# Fitting an antibody to an SIS domain

A tryptophan sits on one of the target's strands, with valines nearby and helices and loops completing the site. The target is an SIS domain-containing protein from Actinomycetes, and the binder is an antibody Fv. Every structure and outcome here is computed, so anything said about binding is a prediction.

Target sequence: MTAEQTTFLGTGWTIGLAHEAALKNREASQSWTESYPAMDYRHGPIAIAAPNRVVWAFGPLPEGLAEQIETTGAGAVEPAIDPLASLVLAQRVALERALARGLDPDHPRSLTRSVIL

Starting design: VH: EVQLQESGPSLVKPSQTLSLTCSVTGDSISKHYWSWIRKFPGNKLEYMGYINYDGDTYYHPSLKSRISITRDTSKNQYYLQLNSVTTEDTATYYCARFNGYYWGQGTSVTVSS VL: DIVLTQSPATLSVTPGDSVSLSCRASQSVLIGLHWYQQKSHESPRLLIKYASQRLSGIPSRFSGSGSGTDFTLSINSVETEDFGMYFCQQVLTNNRTFGGGTKLEIK

The two are predicted to dock like this:
Amino acid sequence: MTAEQTTFLGTGWTIGLAHEAALKNREASQSWTESYPAMDYRHGPIAIAAPNRVVWAFGPLPEGLAEQIETTGAGAVEPAIDPLASLVLAQRVALERALARGLDPDHPRSLTRSVIL
Amino acid sequence: EVQLQESGPSLVKPSQTLSLTCSVTGDSISKHYWSWIRKFPGNKLEYMGYINYDGDTYYHPSLKSRISITRDTSKNQYYLQLNSVTTEDTATYYCARFNGYYWGQGTSVTVSS
Amino acid sequence: DIVLTQSPATLSVTPGDSVSLSCRASQSVLIGLHWYQQKSHESPRLLIKYASQRLSGIPSRFSGSGSGTDFTLSINSVETEDFGMYFCQQVLTNNRTFGGGTKLEIK
């Protein structure tokens, strides 16, 4: 089974949202997450994209990036909602993952290293 | 426009090998992941597996001993081979691009003596 | 292995009705759930990817919601062209399991 992984992307002011989403998912659920400015993603970080992995964008992706992500087998998620609402959704996902793993989301532990590919 | 088309026999005898071809136009099979899915009588869908741009494959565990997915990039085709078929393999077989955006028309295969 | 249970198995409605179709997963699939429509003698058509993202060209009367284990496909004001089968699919794992389907039929 391919290891779970989520990458969060942002542009301009939403870059901070991407970093916050990655941090909260890592802290709450011990998930392998990364975050980047969307313009940087195709220049190396995209190398870990694979089936069953998600690239979650806060706002529209740069031209051509969604298609490029899909060629890797990863899913490009561009919720058509306000970026702050999208952050709340990502935090709900982190909470659900923590509960499914038997973790306590109110007392998160220190983050662990990313899972090695 | 991306198009996929299945071809192969509509009738196969038990214990034989089912062989199907997916012909792809409008896209290169050297890009993306490419799938086989089947639909049984009674409307149950089963994801069978995929082949990617490097020739790497995944097979559903229930089929792993009998299934092979291969490709010929020069013909822009990929193939399904299912060995030792039984009547329970009677289904409509689809090829599809992994992300689910493009599907073939499907080909009906009956396994009977 | 992840099992997807769709309910109801059959939903009989009059055009103009609004409906909700349920898909429940045996364990969390996060947002990794797709919805397909399949009409008689046609191939499956992807409507919604990743729980809520409607594909280009899909009518706005279709919407998806949910995460984790409980997912809903909603159709506001069903049209005659909407009758057929609806399937959910989990895409969190390579098994990419489908639900058993809901048949939407005319009352």
């Amino acid at each position: 089974m391919t290891a779970e992984q989520t990458t969060f992307l942002g542009t301009g002011w939403t870059i901070g949202l991407a970093h916050e989403a990655a941090l909260k998912n890592r802290e709450a659920s011990q998930s392998w997450t990364e975050s980047y400015p969307a313009m940087d993603y195709r220049h190396g970080p995209i190398a870990i994209a694979a089936p069953n992995r998600v690239v979650w964008a806060f706002g529209p992706l740069p031209e051509g990036l969604a298609e490029q992500i899909e060629t890797t087998g990863a899913g490009a998620v561009e919720p058509a909602i306000d970026p702050l609402a999208s952050l709340v959704l990502a935090q709900r996902v982190a909470l659900e993952r923590a509960l499914a793993r038997g973790l306590d989301p109110d007392h998160p532990r220190s983050l662990t290293r990313s899972v090695i590919l | 426009e991306v198009q996929l088309q299945e071809s192969g026999p509509s009738l196969v005898k038990p214990s034989q090998t089912l062989s199907l071809t997916c012909s792809v136009t409008g896209d290169s099979i050297s890009k993306h992941y490419w799938s086989w899915i089947r639909k049984f009588p009674g409307n149950k869908l089963e994801y069978m597996g995929y082949i990617n741009y490097d020739g790497d494959t995944y097979y559903h565990p229930s089929l792993k001993s009998r299934i092979s997915i291969t490709r010929d990039t020069s013909k822009n085709q990929y193939y399904l081979q299912l060995n030792s078929v039984t009547t329970e393999d009677t289904a409509t077989y689809y090829c599809a691009r992994f992300n689910g955006y493009y599907w073939g028309q499907g080909t009906s295969v009956t396994v009977s003596s | 292995d992840i099992v997807l249970t769709q309910s109801p198995a059959t939903l009989s409605v009059t055009p103009g009705d609004s409906v909700s179709l349920s898909c429940r997963a045996s364990q969390s699939v996060l947002i990794g759930l797709h919805w397909y429509q399949q009409k008689s003698h046609e191939s499956p058509r992807l409507l919604i990817k990743y729980a809520s993202q409607r594909l280009s060209g899909i009518p706005s009367r279709f919407s998806g919601s949910g995460s984790g284990t409980d997912f809903t496909l909603s159709i506001n004001s069903v049209e005659t062209e909407d009758f057929g089968m609806y399937f959910c699919q989990q895409v969190l794992t390579n098994n990419r399991t489908f639900g058993g389907g809901t048949k939407l039929e005319i009352k």

Numbering runs sequentially along each chain. Antibody residues are marked heavy-chain or light-chain, and unmarked residues, such as that tryptophan, W56, belong to the target. At the start, the heavy chain rests on P51 and T71 to G73, while the light chain spans W56, V77 and the helix around V93. Each design is compared with the parent, the best design so far.

## The strands and their neighbouring loops

Q: Light-chain G32 in CDR-L1 has no steady target contact, and light-chain L92 in CDR-L3 only grazes E4 and N52. What does G32Q/L92H do?

A: It brings a predicted gain and becomes the parent. The glutamine hydrogen-bonds to the N52 backbone and rests on V54, while the histidine hydrogen-bonds to E4. Both plausibly supply polar partners that the old side chains could not, though their contributions cannot be separated.

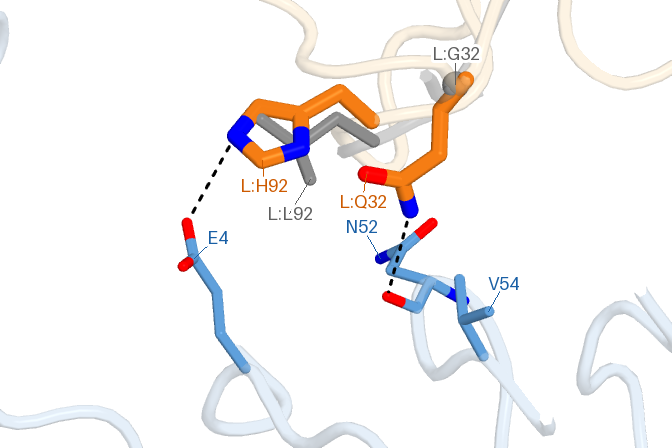
Light-chain G32Q/L92H beside E4, N52 and V54, with old side chains gray, new ones orange and target residues blue. Throughout, dashed lines are the polar contacts of just the one model drawn; the description keeps to bonds found in a majority of the models.

Q: Light-chain Y50 in CDR-L2 lies against G75 and V77. How does Y50F fare?

A: The predicted loss is large. The ring now contacts A76 instead, and light-chain Q32 loses its bond to the N52 backbone, although light-chain N94 gains a backbone bond to N52. The hydroxyl may help position this residue, but no hydrogen bond from it to the target appears, so the contacts explain the loss only partly.

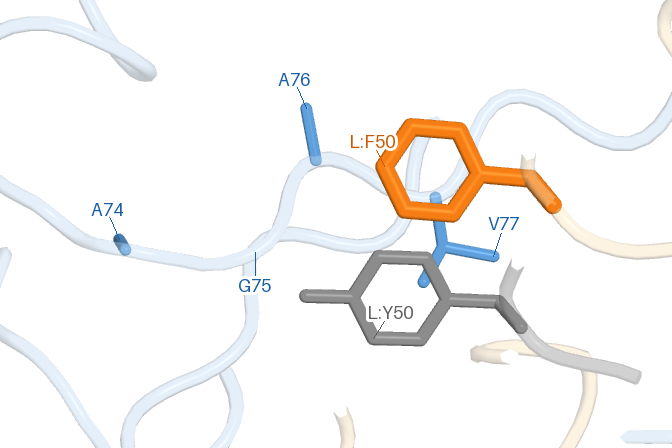
Light-chain Y50F with A74, G75, A76 and V77.

Q: Light-chain S52, also in CDR-L2, makes no lasting contact. What follows from S52I?

A: This design comes out ahead in the prediction and is carried forward. The isoleucine packs against P79 and L89, probably covering a nonpolar patch that serine leaves open. Elsewhere, heavy-chain H32 and heavy-chain R97 engage E67, and light-chain K49 bonds to the A76 backbone, while light-chain H92 loses its bond to E4.

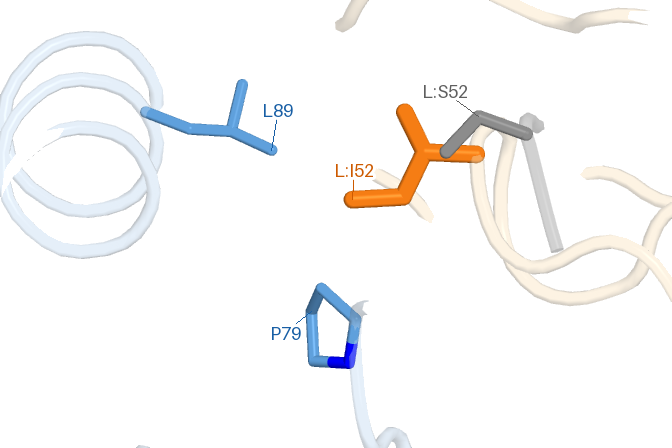
Light-chain S52I with P79 and L89.

## The rim of the site and the L89 patch

Q: Heavy-chain Y101 in CDR-H3 brushes E70, and light-chain H92 now only skims E4 and N52. What happens with heavy-chain Y101N/light-chain H92Y?

A: The prediction is level, so the parent stays. The asparagine remains marginal, the new tyrosine touches and hydrogen-bonds to E4, and heavy-chain H32 settles against E70. Bonds at the rim may add little because water competes for them.

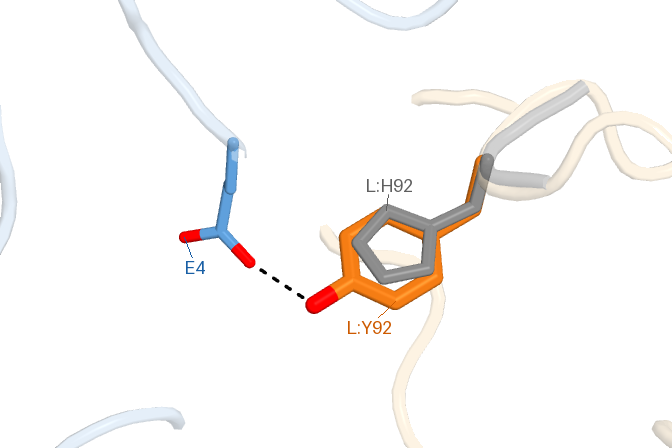
Light-chain H92Y with E4.

Q: Heavy-chain Y53 in CDR-H2 sits at the fringe of T71 and T72. Does Y53K change anything?

A: The design ties with the parent in the prediction and is set aside. The lysine leans on T71 and heavy-chain Y33 bonds to the T72 backbone, but heavy-chain H32 leaves T71. This looks like an even trade.

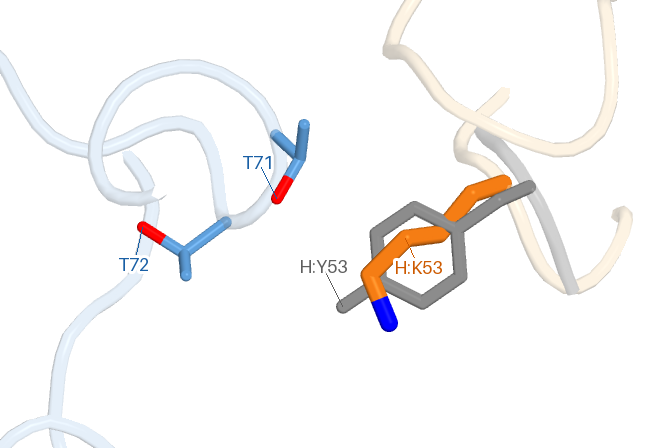
Heavy-chain Y53K with T71 and T72.

Q: Light-chain I52 covers P79 and L89, and light-chain V91 in CDR-L3 hardly reaches N52. How does I52D/V91H compare?

A: It falls far behind in the prediction. No reliable binding arrangement emerges, so there are no new contacts to read. Burying a charged aspartate against proline and leucine should be costly, but the bulkier histidine could also be responsible.

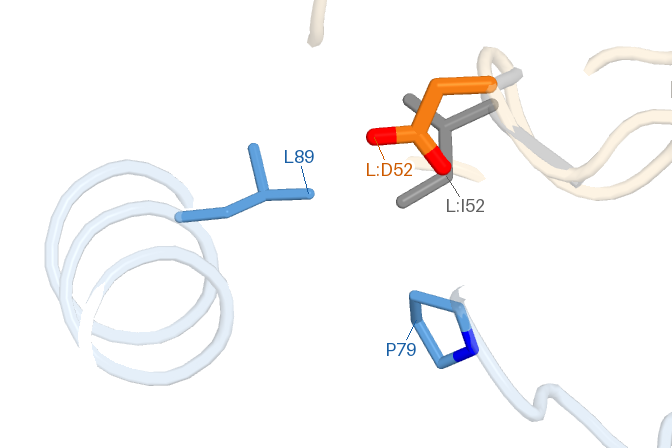
Light-chain I52D, laid onto the parent's pose, with P79 and L89.

Q: Light-chain I31 in CDR-L1 contacts W56 and V77, while light-chain I52 contacts P79 and L89. What does I31V/I52V do?

A: The result is a predicted loss. The first valine keeps W56 but not V77, the second scarcely reaches L89, and the heavy-chain bonds to E67 disappear. Each side chain is one carbon shorter, so reduced nonpolar reach is a likely cause, though neither mutation is tested alone.

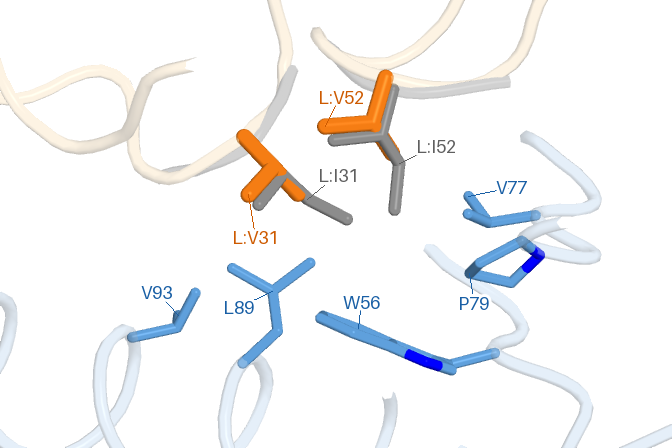
Light-chain I31V/I52V with W56, V77, P79, L89 and V93.

Q: Heavy-chain Y50 in CDR-H2 makes glancing contact with P51. What about Y50F on this chain?

A: The prediction hardly moves, and the parent is kept. The phenylalanine has no steady contact, suggesting that this hydroxyl has little to do at the interface.

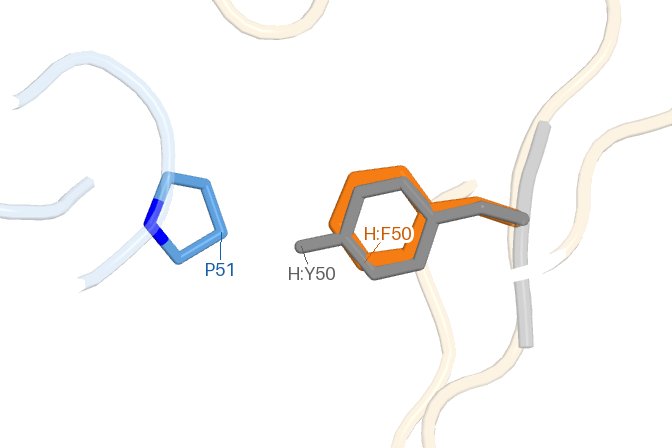
Heavy-chain Y50F with P51.

## The helix around R97 and the adjoining strands

Q: Heavy-chain Y101 just reaches E70, and light-chain S28 in CDR-L1 has no settled contact. Where does heavy-chain Y101F/light-chain S28H land?

A: Ahead in the prediction, making it the new parent. The histidine lies against E96, R97 and A100, while the phenylalanine makes no steady contact. A ring extending the interface along this partly charged helix is a plausible explanation, but an indirect effect of the heavy-chain mutation remains possible.

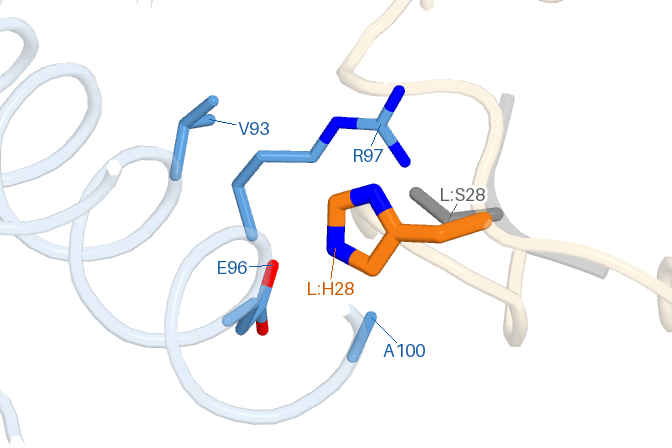
Light-chain S28H with V93, E96, R97 and A100.

Q: Light-chain L30 in CDR-L1 nestles against E4, V93 and R97. What comes of L30F?

A: There is no clear predicted change, and leucine stays. The ring keeps V93 and R97 and trades E4 for T6, V54 and W56. The site seems to have room for it, but the contacts do not explain why the wider reach earns nothing.

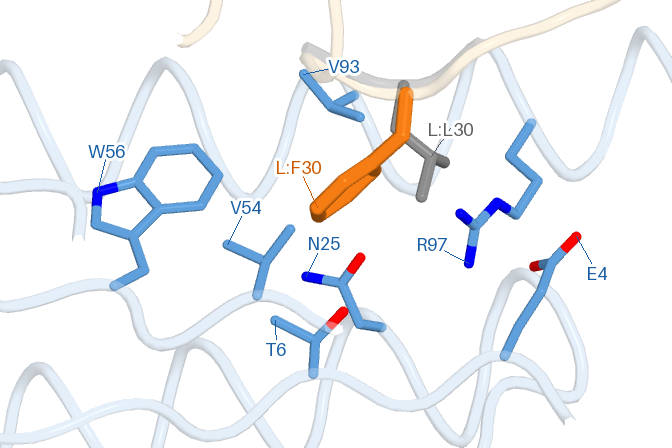
Light-chain L30F with E4, T6, V54, W56, V93 and R97.

Q: Heavy-chain R97, at the base of CDR-H3, has no steady contact in this parent, and light-chain Y50 covers V54, G75 and V77. How does heavy-chain R97S/light-chain Y50S fare?

A: It comes out behind in the prediction. The light-chain serine retains only V77, the heavy-chain serine stays out of contact, and light-chain H28 gains a backbone bond to the target's R97. Lost strand coverage could matter, as could a role for the heavy-chain arginine in shaping its loop; the pair cannot distinguish these.

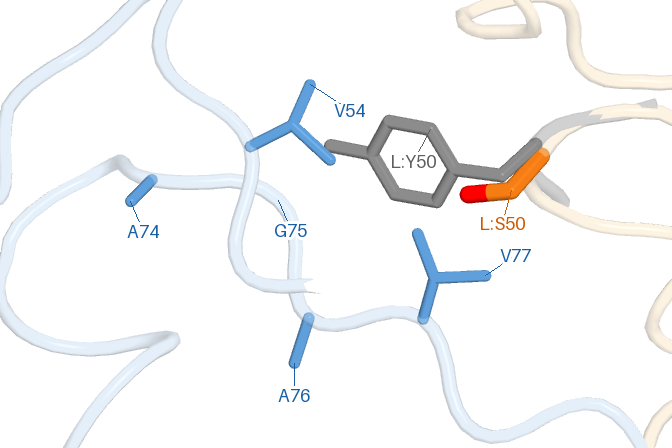
Light-chain Y50S with V54, A74, G75, A76 and V77.

Q: What if light-chain L30, against E4, V93 and R97, takes the mutation L30I?

A: Predicted binding is about the same, so the parent holds. Isoleucine keeps the same partners, light-chain H28 adds hydrogen bonds to E96 and R97, and light-chain Y50 slips off V54. This position appears to accept nonpolar side chains of several shapes.

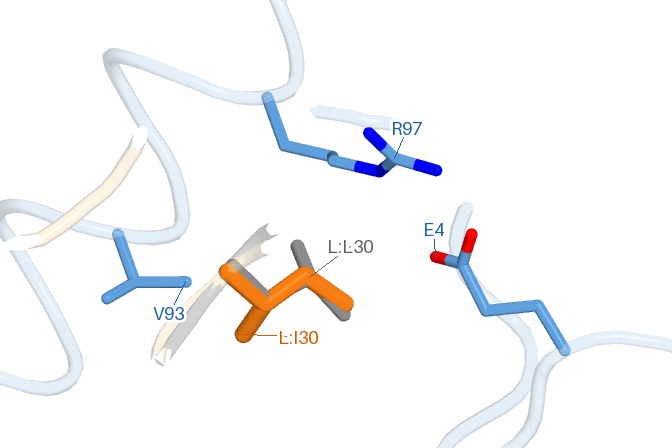
Light-chain L30I with E4, V93 and R97.

## The P51 and G73 loops and the strand beside them

Q: Heavy-chain K31 in CDR-H1 grazes T71, and heavy-chain F98 in CDR-H3 sits on P51 and G73. What does K31R/F98L bring?

A: A draw in the prediction, and neither mutation is kept. The arginine forms a salt bridge with E67, the leucine preserves the P51 and G73 contacts, and heavy-chain N99 meets E70. Leucine seems an adequate substitute for the ring, and the salt bridge may be too exposed to add much.

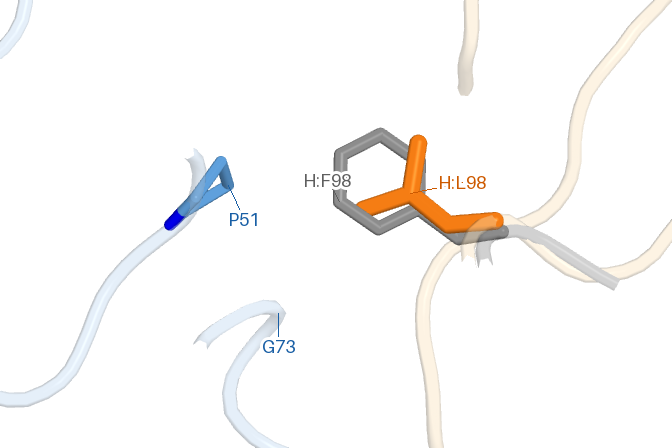
Heavy-chain F98L with P51 and G73.

Q: Heavy-chain N99 in CDR-H3 brushes E70, and light-chain N94 in CDR-L3 hydrogen-bonds to N52. How does heavy-chain N99A/light-chain N94D compare?

A: The predicted outcome is essentially unchanged, leaving the parent in place. Alanine remains peripheral, and aspartate keeps a bond to N52, presumably because it too can accept one from the target's amide.

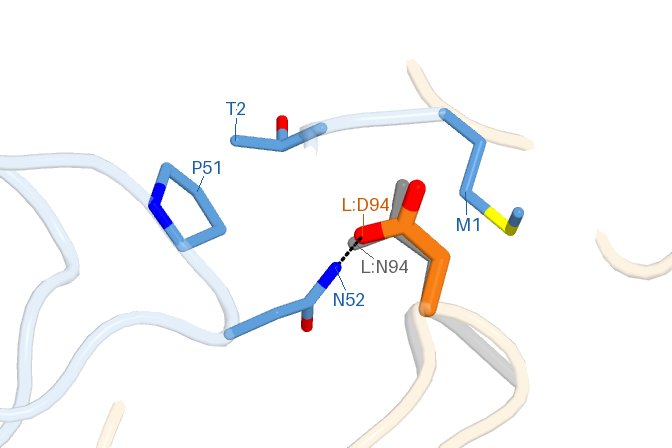
Light-chain N94D with M1, T2, P51 and N52.

Q: Heavy-chain F98 rests on P51 and G73. What is the effect of F98G?

A: A predicted loss. Glycine makes no steady contact. Heavy-chain K31 and heavy-chain H32 find new contacts around E70 and T71, but heavy-chain Y33 leaves T72, light-chain H28 leaves A100 and light-chain L30 leaves E4. Nonpolar bulk here probably helps seat the whole antibody, and leucine appears to supply enough.

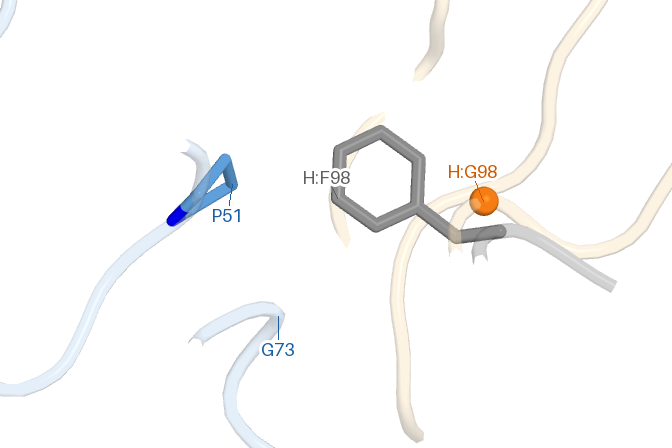
Heavy-chain F98G with P51 and G73.

Q: In this parent, light-chain I31 touches W56, and light-chain Y50 spans V54, G75 and V77. What happens with I31V/Y50D?

A: The design trails far behind in the prediction. The valine contacts W56, V77 and L89, so here it does not lack reach. The aspartate keeps only V77, the hydrogen bonds around N52 are lost or rearranged, and light-chain L30 leaves E4. A negative charge on this nonpolar surface is the likelier culprit, though it is not isolated.

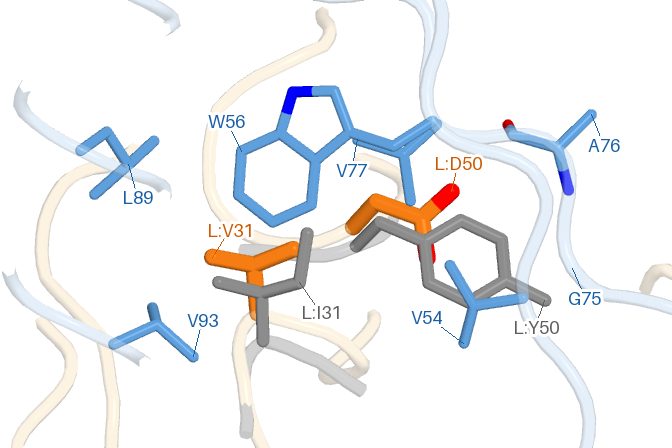
Light-chain I31V/Y50D with V54, W56, G75, V77 and L89.

Q: Heavy-chain Y33 in CDR-H1 lies on P51, T72 and G73, and light-chain Q53 in CDR-L2 touches E78 and bonds to its backbone. What does heavy-chain Y33W/light-chain Q53H do?

A: It produces a large predicted loss. Both new residues keep the old partners, and the tryptophan adds a bond to the T71 backbone. Light-chain H28 also bonds to the R97 backbone, while heavy-chain H32 loses T71. These modest shifts do not account for the result, and either mutation could be responsible.

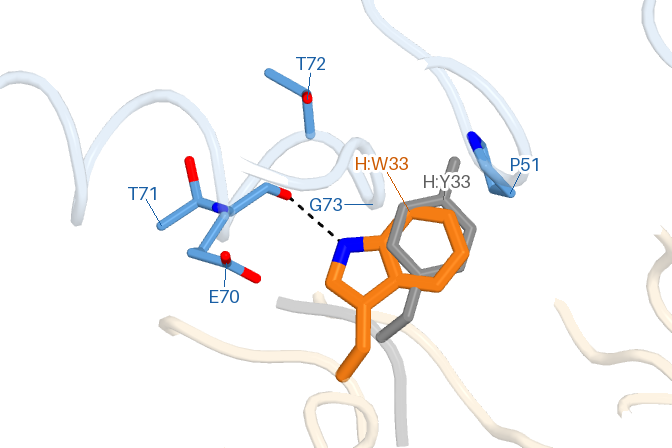
Heavy-chain Y33W with P51, E70, T71, T72 and G73.

Q: Heavy-chain F98 contacts P51 and G73, and light-chain Y50 contacts V54, G75 and V77. How does heavy-chain F98L/light-chain Y50S fare?

A: It runs even with the parent in the prediction and is not adopted. Leucine keeps its partners, and serine keeps only V77. Heavy-chain N99 bonds to the G73 and A74 backbones and heavy-chain Y50 meets P51, perhaps offsetting the lost links from light-chain K49 to E70 and light-chain N94 to N52. The light-chain tyrosine therefore seems replaceable in some settings, so the earlier loss with Y50S cannot be pinned on serine alone.

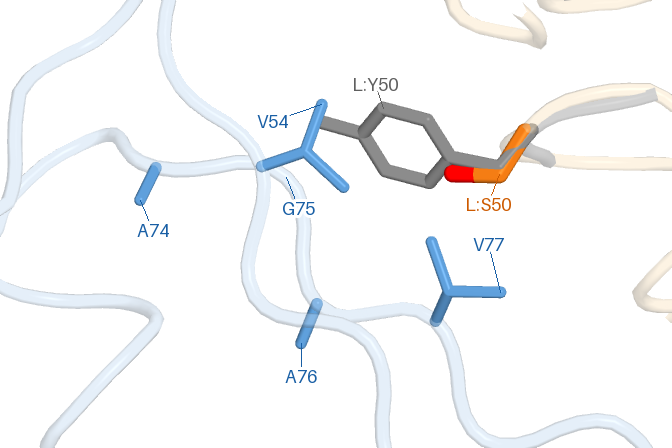
Light-chain Y50S with V54, A74, G75, A76 and V77.

## What the target wants

The best design carries light-chain S28H/G32Q/S52I/L92H and heavy-chain Y101F. It comes out far ahead of the start in the prediction, with a confidently modelled interface.

Final design: VH: EVQLQESGPSLVKPSQTLSLTCSVTGDSISKHYWSWIRKFPGNKLEYMGYINYDGDTYYHPSLKSRISITRDTSKNQYYLQLNSVTTEDTATYYCARFNGFYWGQGTSVTVSS VL: DIVLTQSPATLSVTPGDSVSLSCRASQHVLIQLHWYQQKSHESPRLLIKYAIQRLSGIPSRFSGSGSGTDFTLSINSVETEDFGMYFCQQVHTNNRTFGGGTKLEIK

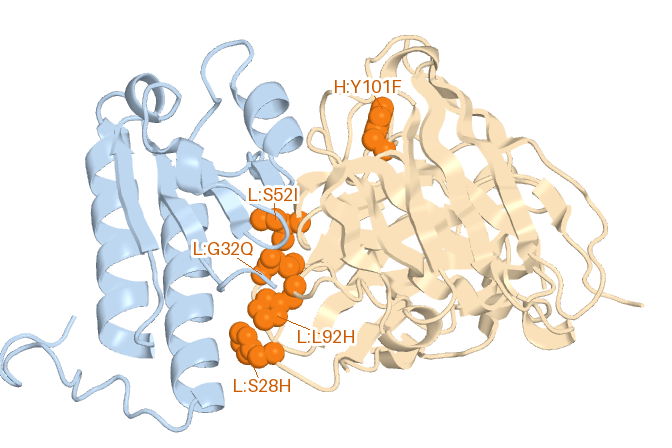
The final complex, with the target pale blue, the binder pale orange and the side chains that differ from the start as orange spheres.

The predictions favor nonpolar cover across the site: light-chain I52 on P79 and L89, light-chain I31 on W56, and leucine, isoleucine or phenylalanine at light-chain 30 against V93 and R97. On P51 and G73, they favor phenylalanine or leucine at heavy-chain 98, with heavy-chain Y33 alongside. Tyrosine is the safest choice at light-chain 50, over V54, G75 and V77.

Polar partners surround this surface. The favored design places light-chain Q32 and light-chain N94 at N52, light-chain H92 at E4, light-chain K49 at E70, light-chain Q53 at E78, and light-chain H28 and light-chain S67 by E96.

The predictions argue against glycine at heavy-chain 98 and phenylalanine at light-chain 50. On evidence from paired mutations only, they also discourage aspartate at light-chain 50 or 52, shortening light-chain I31 and I52 together, and combining heavy-chain Y33W with light-chain Q53H. Extra contacts alone often bring no predicted gain; every favored step includes giving an idle light-chain position a side chain that suits the surface facing it.